Researcher: The binder covers a helical face of its target and the neighbouring strands and loops. That target is an antibiotic biosynthesis monooxygenase from Solirubrobacterales, and the binder is an antibody Fv.

Target: MHELEIIALFTPAEHRAQDVEDVLKAAVTPSRAEPGNVAYAVRRLAGTPTRYAVLERWADDEAFAAHGQTPHIRRLLDRADELLTGPPELLHFAAGEVA

Starting Fv: VH: QVQLPESGPRLVKPSETLSLTCSVSGELLGVFIFLWTWIRQHPGKGLEWIGNIFASGGAYYSPSLKTRLTISIDTSKNQFYLRLNSATAADTAVYYCARATVSPSLLLLGTFYMDVWGQGTTVTVSS VL: DIVMTQSPLSLPVTPGEPASISCRSSQSLRVIFNFYSLDWYLQKPGQSPQLLIYLASERASGVPDRFSGSGSGTYFTLKISRVEAEDVGVYYCMQSLELPYTFGQGTKVEIK

Predicted complex (target, then binder):
């Protein structure tokens, strides 16, 4: 098993947090339906400024790469310049647990 | 100190299959988001992207070679492979393997860059 | 296919002086925000290529700060602020926005 765990961090532009939340929510159901999606959830980080995390698990690297090509993700990316202060930061983990 | 030595026969007869191996050291092929890449350079010419493969086996090929080309990977051996069927003199080139990586701040699409290259191996297709 | 066109194709240089290489793409290489999927590689004589610049302007690890990349859209520039003898070789730009990934023709930099 070579599942990928990914945390994608989204930082809304000033006064755009609700719009970011709405577009991230819209991607949940179609993302969960993708071949190779194991888990896909959106969480709001505590504190200020408001940020969102997408918690993702994918069966393999190809499944995650295909996710980036889907219409529902491309629609999100088309609004990124409008809605975000910068590109989402993606954190992904090395294979195996440290502990 | 990731290293990517290429290996395989240096002389291939026309119509036979050109087969190369890239051996990856210092890296686990199946645990990171990398594209394992083949590039070639014809004598006295520039660089040509041939194709790449994910650790999971998803491969992508240059359209000009797609009908003759297979790229495969064996993560248990830390190796990936190039097979180019029906070789002709036009396939004479130096063949490089490379590791392509992605910036954490960007999504996967269209942002890979080759941060580590092999030393290259010359393959001659001749009678 | 995205066509990458470099200029000049041959660039004789004098050590200590600046040098500049341009790369033009047949369509925008914009990924998101001000990030462009345009990389620069150097192939020194007898060696394999090595990464210099990625995302148009980001210097790769270990690359001296005399190398800089800039540009946007369809036009990009690699600059060497003061050329050194070890900088000779062939410079290639590459786009990885769309398959097939494509290189420019190369710019051969050599000492006058």
């Amino acid at each position: 098993m070579h599942e990928l765990e990914i945390i994608a961090l989204f930082t809304p532009a000033e006064h755009r947090a609700q719009d970011v939340e709405d577009v991230l929510k819209a991607a949940v159901t179609p993302s969960r339906a993708e071949p190779g999606n194991v888990a896909y959830a959106v969480r709001r980080l505590a504190g200020t400024p408001t940020r969102y995390a997408v918690l993702e698990r994918w069966a393999d690297d190809e499944a995650f790469a295909a996710h980036g090509q889907t219409p529902h993700i491309r629609r999100l990316l088309d609004r990124a310049d409008e809605l975000l202060t910068g590109p989402p930061e993606l954190l992904h983990f090395a294979a195996g647990e440290v502990a | 100190q990731v290293q990517l030595p290429e290996s395989g026969p240096r002389l291939v007869k026309p119509s036979e299959t050109l087969s190369l191996t890239c051996s990856v050291s210092g890296e686990l092929l199946g645990v990171f988001i990398f594209l394992w890449t083949w590039i070639r350079q014809h004598p006295g010419k520039g660089l040509e992207w041939i194709g790449n493969i994910f650790a999971s086996g998803g491969a992508y090929y240059s359209p000009s070679l797609k009908t003759r080309l297979t790229i495969s990977i064996d993560t248990s051996k830390n190796q990936f492979y190039l097979r180019l069927n029906s070789a002709t003199a036009a396939d004479t080139a130096v063949y490089y393997c490379a590791r392509a990586t992605v910036s954490p701040s960007l999504l996967l699409l269209g942002t890979f860059y080759m941060d580590v290259w092999g030393q290259g191996t010359t393959v001659t297709v001749s009678s | 296919d995205i066509v990458m066109t470099q200029s000049p194709l041959s660039l004789p240089v004098t050590p200590g002086e600046p040098a500049s290489i341009s790369c033009r793409s047949s369509q925008s290489l914009r990924v998101i925000f001000n990030f462009y999927s345009l990389d620069w590689y150097l192939q020194k004589p007898g060696q394999s290529p090595q990464l210099l610049i990625y995302l148009a302007s980001e210097r790769a690890s270990g690359v001296p700060d005399r190398f800089s990349g800039s540009g946007s859209g369809t036009y990009f520039t690699l600059k060497i602020s003061r050329v050194e003898a070890e900088d000779v070789g062939v410079y290639y730009c590459m786009q990885s926005l769309e398959l097939p990934y494509t290189f420019g023709q190369g710019t051969k930099v050599e000492i006058k």

Modeller: All structures and binding effects here come from computation, not measurement. H: and L: mark heavy- and light-chain residues, numbered sequentially along each chain; target residues have no prefix. Each design is compared with the incumbent, the best so far.

Researcher: Take H:Gly58→Ala, H:Leu106→Phe, L:Ile32→Phe and L:Phe33→Gly. H:Gly58's backbone bonds to Glu62, H:Leu106 grazes Pro87, and L:Ile32 meets Ala80 and Pro87. L:Phe33 lies against Ala80, Asp81 and the Leu84–Pro87 loop. Beneficial, detrimental or neutral?

Modeller: Strongly detrimental in the prediction, with no reliable pose. Glycine cannot replace that broad aromatic contact, a plausible cause, though the other replacements may contribute.

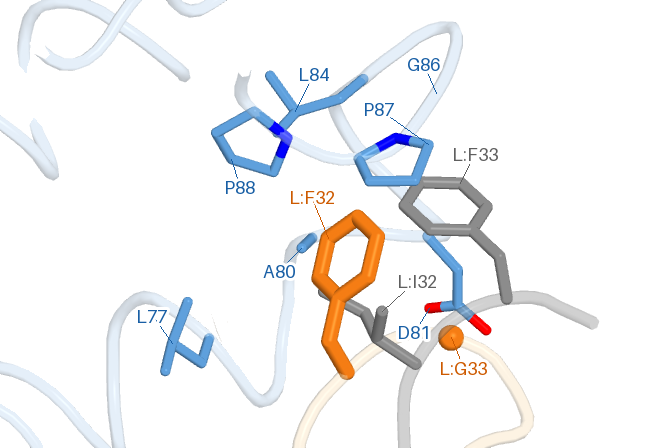
L:Ile32→Phe and L:Phe33→Gly near Ala80, Asp81 and Pro87, with old side chains gray, new ones orange and target residues blue. Each close-up shows one of several predicted models, with close polar atoms joined by dashes; a bond that most other predictions lack is treated as absent in the text.

Researcher: I'm thinking about L:Arg30→Lys and L:Ser37→Ala. The arginine, in CDR-L1, forms a salt bridge with Asp81; the serine has no steady contact. Worth it?

Modeller: Probably, yes. A gain is predicted, and this becomes the incumbent. Lysine keeps the positive charge and salt bridge, while alanine stays off the target, so the contacts don't explain the gain.

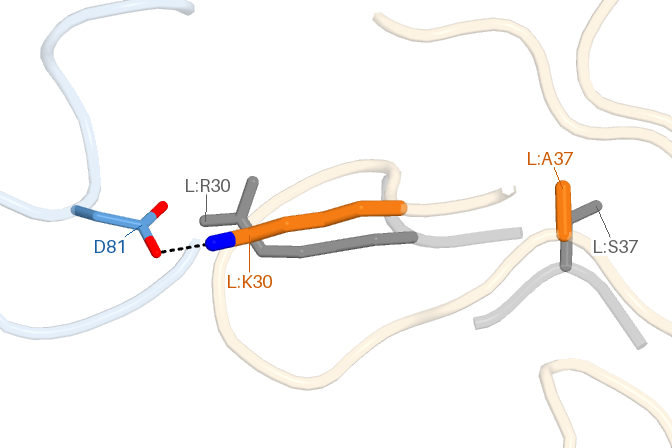
L:Arg30→Lys and L:Ser37→Ala, shown with Asp81.

Researcher: H:Ala55, in CDR-H2, bonds to Asp61 through its backbone, and L:Ile32 touches Ala80 and Pro87. Do H:Ala55→Arg and L:Ile32→Met hurt binding?

Modeller: No, predicted binding is essentially unchanged, so the incumbent stays. Arginine keeps the backbone bond, which needs no particular side chain. Methionine adds Leu77 and Pro88, without evident benefit.

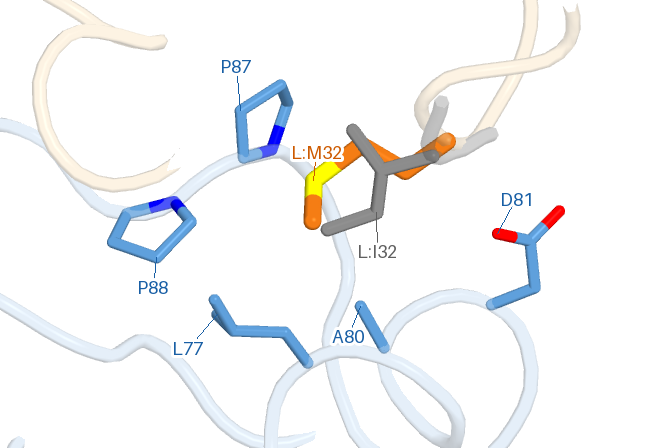
L:Ile32→Met beside Leu77, Ala80, Pro87 and Pro88.

Researcher: In CDR-H3, H:Ser103 has no steady contact, while H:Leu109 rests on Leu77 and makes a backbone bond to Gln69. Should H:Ser103→Asp and H:Leu109→Ala leave binding intact, or change it?

Modeller: Leave it intact, by prediction; neither is kept. Aspartate makes no steady contact, and alanine retains the Gln69 bond. H:Ala109 and H:Leu108 lose Leu77, and H:Leu106 loses Pro87, but L:Ile32 picks up Leu77, perhaps compensating.

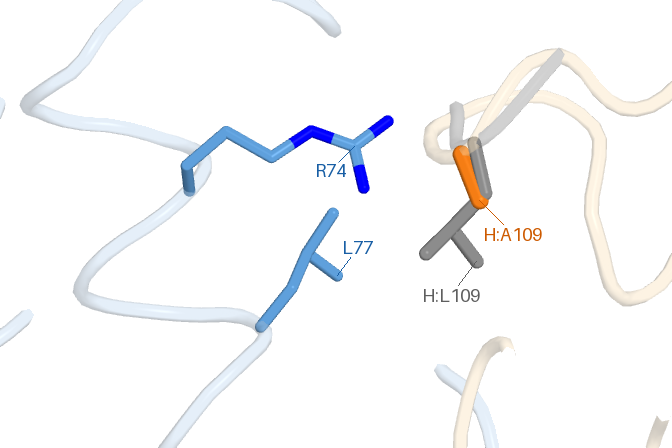
H:Leu109→Ala near Arg74 and Leu77.

Researcher: How would you label H:Phe54→Tyr, H:Tyr60→His, H:Pro104→Ile and L:Phe35→Tyr? H:Phe54 covers Asp61, Glu62 and Ala65, H:Tyr60 hydrogen-bonds to Glu62, H:Pro104 brushes Leu90, and L:Phe35 touches Pro87.

Modeller: Detrimental, the model says, so we drop them. Both new tyrosines preserve their contacts. Histidine loses Glu62, and isoleucine reaches His92. Meanwhile H:Phe32 loses His92 and H:Leu109 loses its Gln69 bond, so a disturbance of the heavy-chain loops may be responsible.

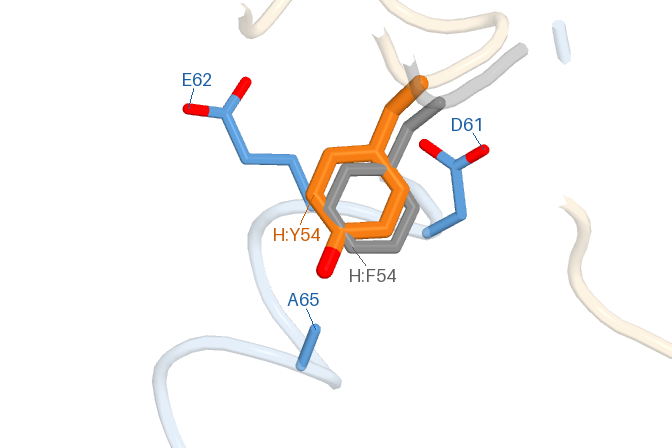
H:Phe54→Tyr against Asp61, Glu62 and Ala65.

Researcher: Are H:Val31→Pro, H:Ile33→Tyr, H:Phe54→His and H:Leu107→Met worth making? H:Val31 has no steady contact, H:Ile33 touches Leu4, Asp61 and Phe64, H:Phe54 covers the same helix as before, and H:Leu107 meets Phe64 and Leu90.

Modeller: Probably not; binding is predicted to fall sharply, and no dependable pose emerges. Tyrosine may crowd the Phe64 patch, or the smaller, more polar histidine may cover the helix poorly.

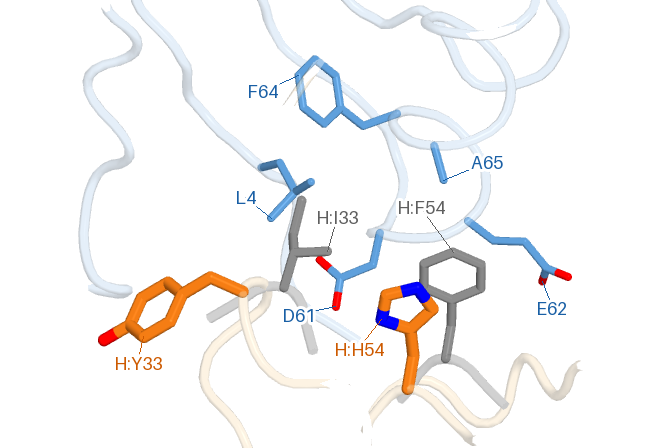
H:Phe54→His and H:Ile33→Tyr near Leu4, Asp61, Glu62, Phe64 and Ala65.

Researcher: Do H:Phe34→Pro, H:Leu109→Ala, H:Thr111→Ile and L:Glu58→Asn hurt? Only H:Leu109 steadily touches the target, at Gln69 and Leu77.

Modeller: No, they are predicted to help, and all enter the incumbent. Alanine again keeps the Gln69 bond while L:Ile32 takes over Leu77. H:Ile33 loses Leu4, and H:Leu106 loses Pro87. The other replacements stay off the target; they might influence loop shape, but the contacts offer no explanation.

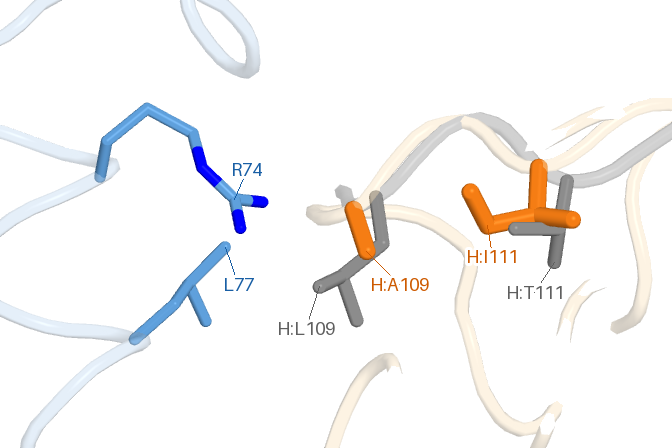
H:Leu109→Ala and H:Thr111→Ile, shown with Arg74 and Leu77.

Researcher: Would H:Ile33→His, H:Gly58→His, H:Leu107→Asn and H:Leu108→Tyr change binding? H:Ile33 touches Asp61 and Phe64, H:Gly58 grazes Glu62, H:Leu107 meets Leu90, and H:Leu108 nestles among Phe64, Ile73, Leu77 and Leu90.

Modeller: Yes, much for the worse in the model. H:His33 loses its contacts, H:His58 touches Glu62, and asparagine trades Leu90 for a hydrogen bond to His92. Tyrosine reaches Pro88 but leaves Phe64 and Ile73, and H:Ala55 loses its Asp61 bond. New contacts elsewhere apparently cannot offset poorer hydrophobic packing.

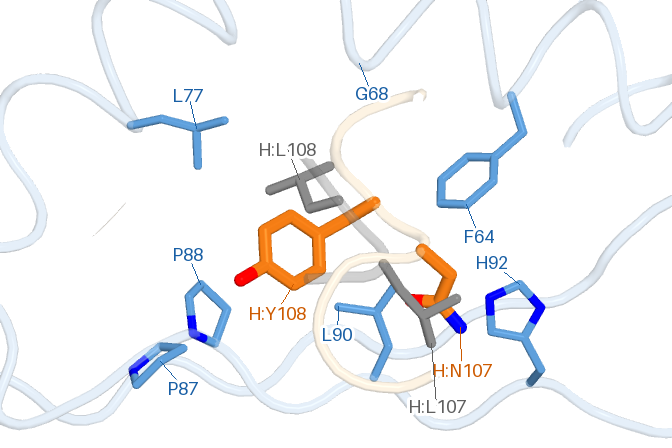
H:Leu108→Tyr and H:Leu107→Asn near Phe64, Leu77, Pro88, Leu90 and His92.

Researcher: Choose a label for H:Ala55→Asn, H:Tyr60→Lys, H:Leu108→Ser and L:Phe33→His. The old residues hold Asp61, Glu62, the hydrophobic patch around Phe64, and the Ala80–Pro87 stretch, respectively.

Modeller: Heavily detrimental, as computed, and the pose shifts. Asparagine keeps the backbone bond, and lysine only skims Glu62. Serine loses the patch, while histidine retains just Asp81, with a hydrogen bond. Giving up both hydrophobic anchors probably costs most.

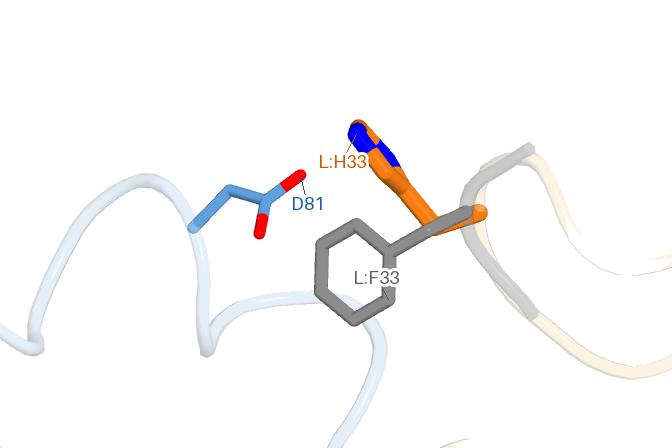
L:Phe33→His beside Asp81, with the old binder superimposed on the new pose.

Researcher: Is it worth trying H:Phe32→Pro, H:Tyr60→Arg, L:Ile32→Val and L:Phe35→Tyr? H:Phe32 touches Leu4 and His92, H:Tyr60 bonds to Glu62, L:Ile32 meets Leu77, Ala80 and Pro87, and L:Phe35 meets Pro87.

Modeller: Not for binding; no change is expected, and the incumbent stands. The light-chain replacements are conservative and keep their contacts. Proline retains only His92, and arginine loses Glu62, suggesting that this hydrogen bond is dispensable.

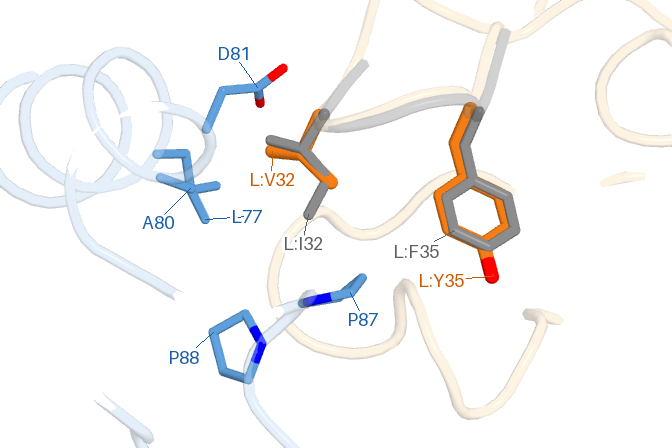
L:Ile32→Val and L:Phe35→Tyr near Leu77, Ala80 and Pro87.

Researcher: Do H:Phe32→Tyr, H:Ala55→Gly, H:Ser56→Lys and L:Phe33→Tyr hurt? H:Phe32 touches Leu4 and His92, and H:Ala55 bonds to Asp61. H:Ser56 touches Asp60 and bonds to Asp61 through backbone and side chain. L:Phe33 occupies its Ala80–Pro87 site.

Modeller: Yes, predicted binding suffers badly, with no trustworthy pose. Lysine may be too long to mimic serine's close hydrogen bond, and an added hydroxyl may not fit the L:Phe33 site.

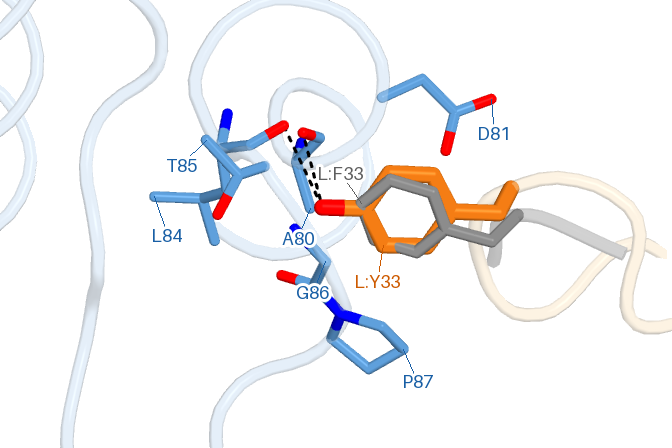
L:Phe33→Tyr beside Ala80, Asp81 and Leu84–Pro87.

Researcher: Should H:Phe54→Asn, H:Ala55→Asn, H:Leu107→Gln and L:Phe33→Ser leave binding intact? The first two old residues sit on the Asp61 helix, H:Leu107 on Leu90, and L:Phe33 against Ala80–Pro87.

Modeller: No, a large loss is predicted, and the pose is uncertain. Polar side chains replace hydrophobic ones at separate sites, probably removing too much packing.

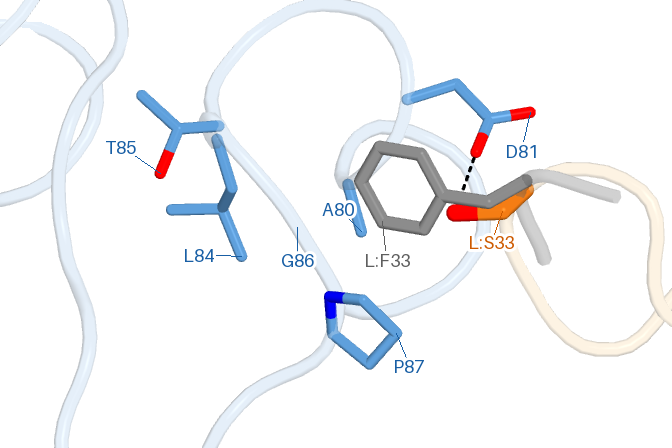
L:Phe33→Ser beside Ala80, Asp81 and Leu84–Pro87.

Researcher: Which label fits H:Phe54→Asn, H:Ser56→Ala, H:Gly58→Asp and L:Phe33→Ile? The heavy-chain residues contact the Asp60–Ala65 stretch, H:Gly58 only faintly, and L:Phe33 covers its usual site.

Modeller: Severely detrimental by prediction, without a credible pose. Alanine lacks the hydroxyl for Asp61, aspartate may repel Glu62, and neither asparagine nor isoleucine offers a flat aromatic face. These possible causes cannot be separated.

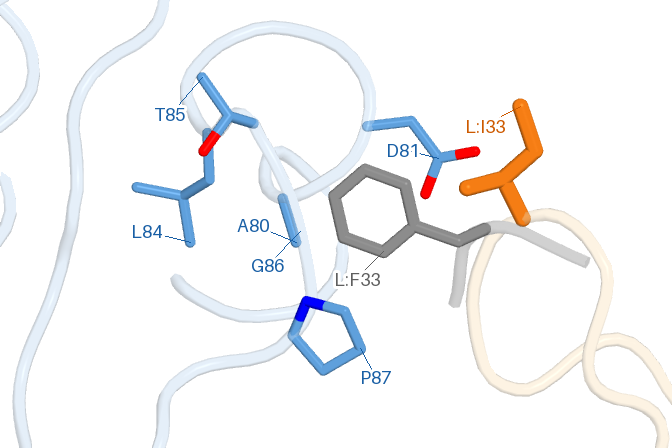
L:Phe33→Ile near Ala80, Asp81 and Leu84–Pro87, with the variant superimposed on the earlier pose.

Researcher: Consider H:Phe32→Tyr, H:Phe54→Tyr, H:Tyr60→Asp and H:Pro104→Asn. H:Phe32 touches Leu4 and His92, H:Phe54 covers Asp61, Glu62 and Ala65, H:Tyr60 bonds to Glu62, and H:Pro104 has no steady contact. Worth it?

Modeller: Probably, yes; binding is predicted to improve, making this the incumbent. H:Tyr32 adds Asp61, H:Tyr54 keeps its contacts, and asparagine packs against Leu90 and hydrogen-bonds to its backbone. H:Ser105 gains Pro87, while H:Asp60 loses Glu62 and H:Ile33 loses Asp61 and Phe64. The new bond to the strand may help, though no replacement is isolated.

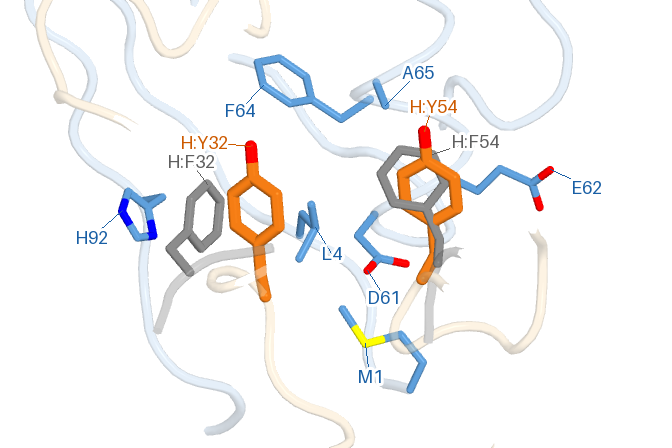
H:Phe32→Tyr and H:Phe54→Tyr near Leu4, Asp61, Glu62, Ala65 and His92.

Researcher: Do H:Tyr32→Arg, H:Tyr54→Phe, H:Leu107→Lys and L:Ile32→Leu hurt? The tyrosines sit as just described, H:Leu107 touches Leu90, and L:Ile32 meets Leu77, Ala80 and Pro87.

Modeller: Yes, greatly, according to the model. Arginine loses all steady contact. Phenylalanine keeps the helix contacts, lysine still touches Leu90, and L:Leu32 cedes Leu77 to H:Leu108. Uncovering Leu4 and His92, or placing a charge beside hydrophobic Leu90, could explain it.

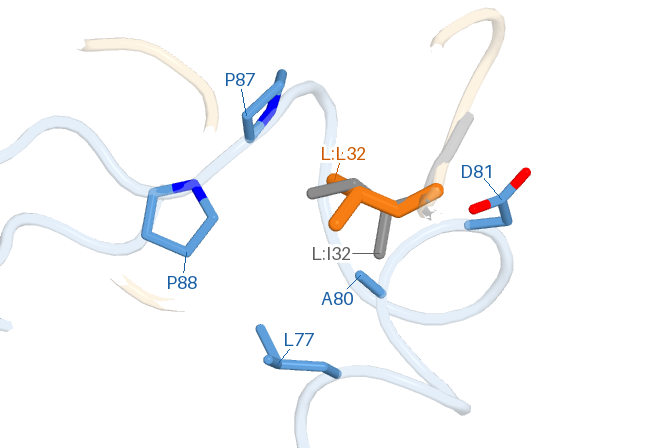
L:Ile32→Leu near Leu77, Ala80 and Pro87.

Researcher: Would H:Tyr32→Met, H:Ile33→Leu, H:Tyr54→Asp and L:Phe33→Tyr change binding? H:Tyr32 touches Leu4, Asp61 and His92, H:Ile33 skims His92, H:Tyr54 covers Asp61, Glu62 and Ala65, and L:Phe33 lies against Ala80–Pro87.

Modeller: Yes, a steep fall is predicted, with no convincing pose. Aspartate would bring negative charge to an acidic helix, and the L:Phe33 site may again reject a hydroxyl.

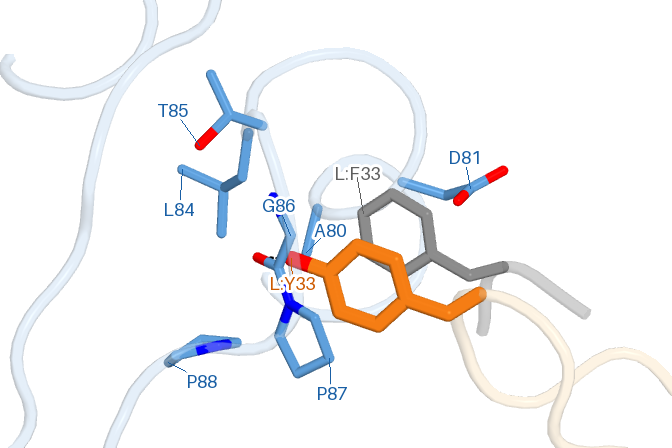
L:Phe33→Tyr beside Ala80, Asp81 and Leu84–Pro88.

Researcher: Which design is best overall?

Modeller: The incumbent that introduces H:Asn104 and carries both earlier sets of gains. It has a confidently modelled interface and is predicted to bind far better than the start.

Its sequence: VH: QVQLPESGPRLVKPSETLSLTCSVSGELLGVYIPLWTWIRQHPGKGLEWIGNIYASGGADYSPSLKTRLTISIDTSKNQFYLRLNSATAADTAVYYCARATVSNSLLLAGIFYMDVWGQGTTVTVSS VL: DIVMTQSPLSLPVTPGEPASISCRSSQSLKVIFNFYALDWYLQKPGQSPQLLIYLASNRASGVPDRFSGSGSGTYFTLKISRVEAEDVGVYYCMQSLELPYTFGQGTKVEIK

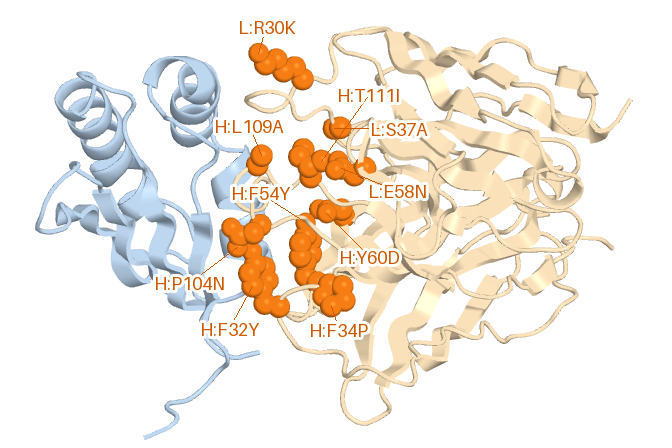
The whole final complex, with the target pale blue, the binder pale orange and side chains that differ from the start as orange spheres.

Researcher: What does this target want from a binder?

Modeller: The predictions favor L:Phe33 against Ala80–Pro87, supported by a positive L:Lys30 at Asp81, an aliphatic L:Ile32 and an aromatic L:Phe35. On the acidic helix they favor phenylalanine or tyrosine at H:54, and H:Ser56's small hydroxyl side chain for Asp61. H:Leu107 and H:Leu108 suit the hydrophobic patch of Phe64, Ile73 and Leu90. H:Tyr32 covers Leu4 and His92, and H:Asn104 bonds to Leu90's backbone. H:55 and H:109 bond through their backbones, so alanine suffices.

Avoid polar replacements for those leucines, negative charge at H:54 or H:58, and losing H:Ser56 or L:Phe33. Every design replacing L:Phe33 fares far worse in prediction, even with tyrosine. Because replacements always come in groups, these preferences for individual positions remain inferences.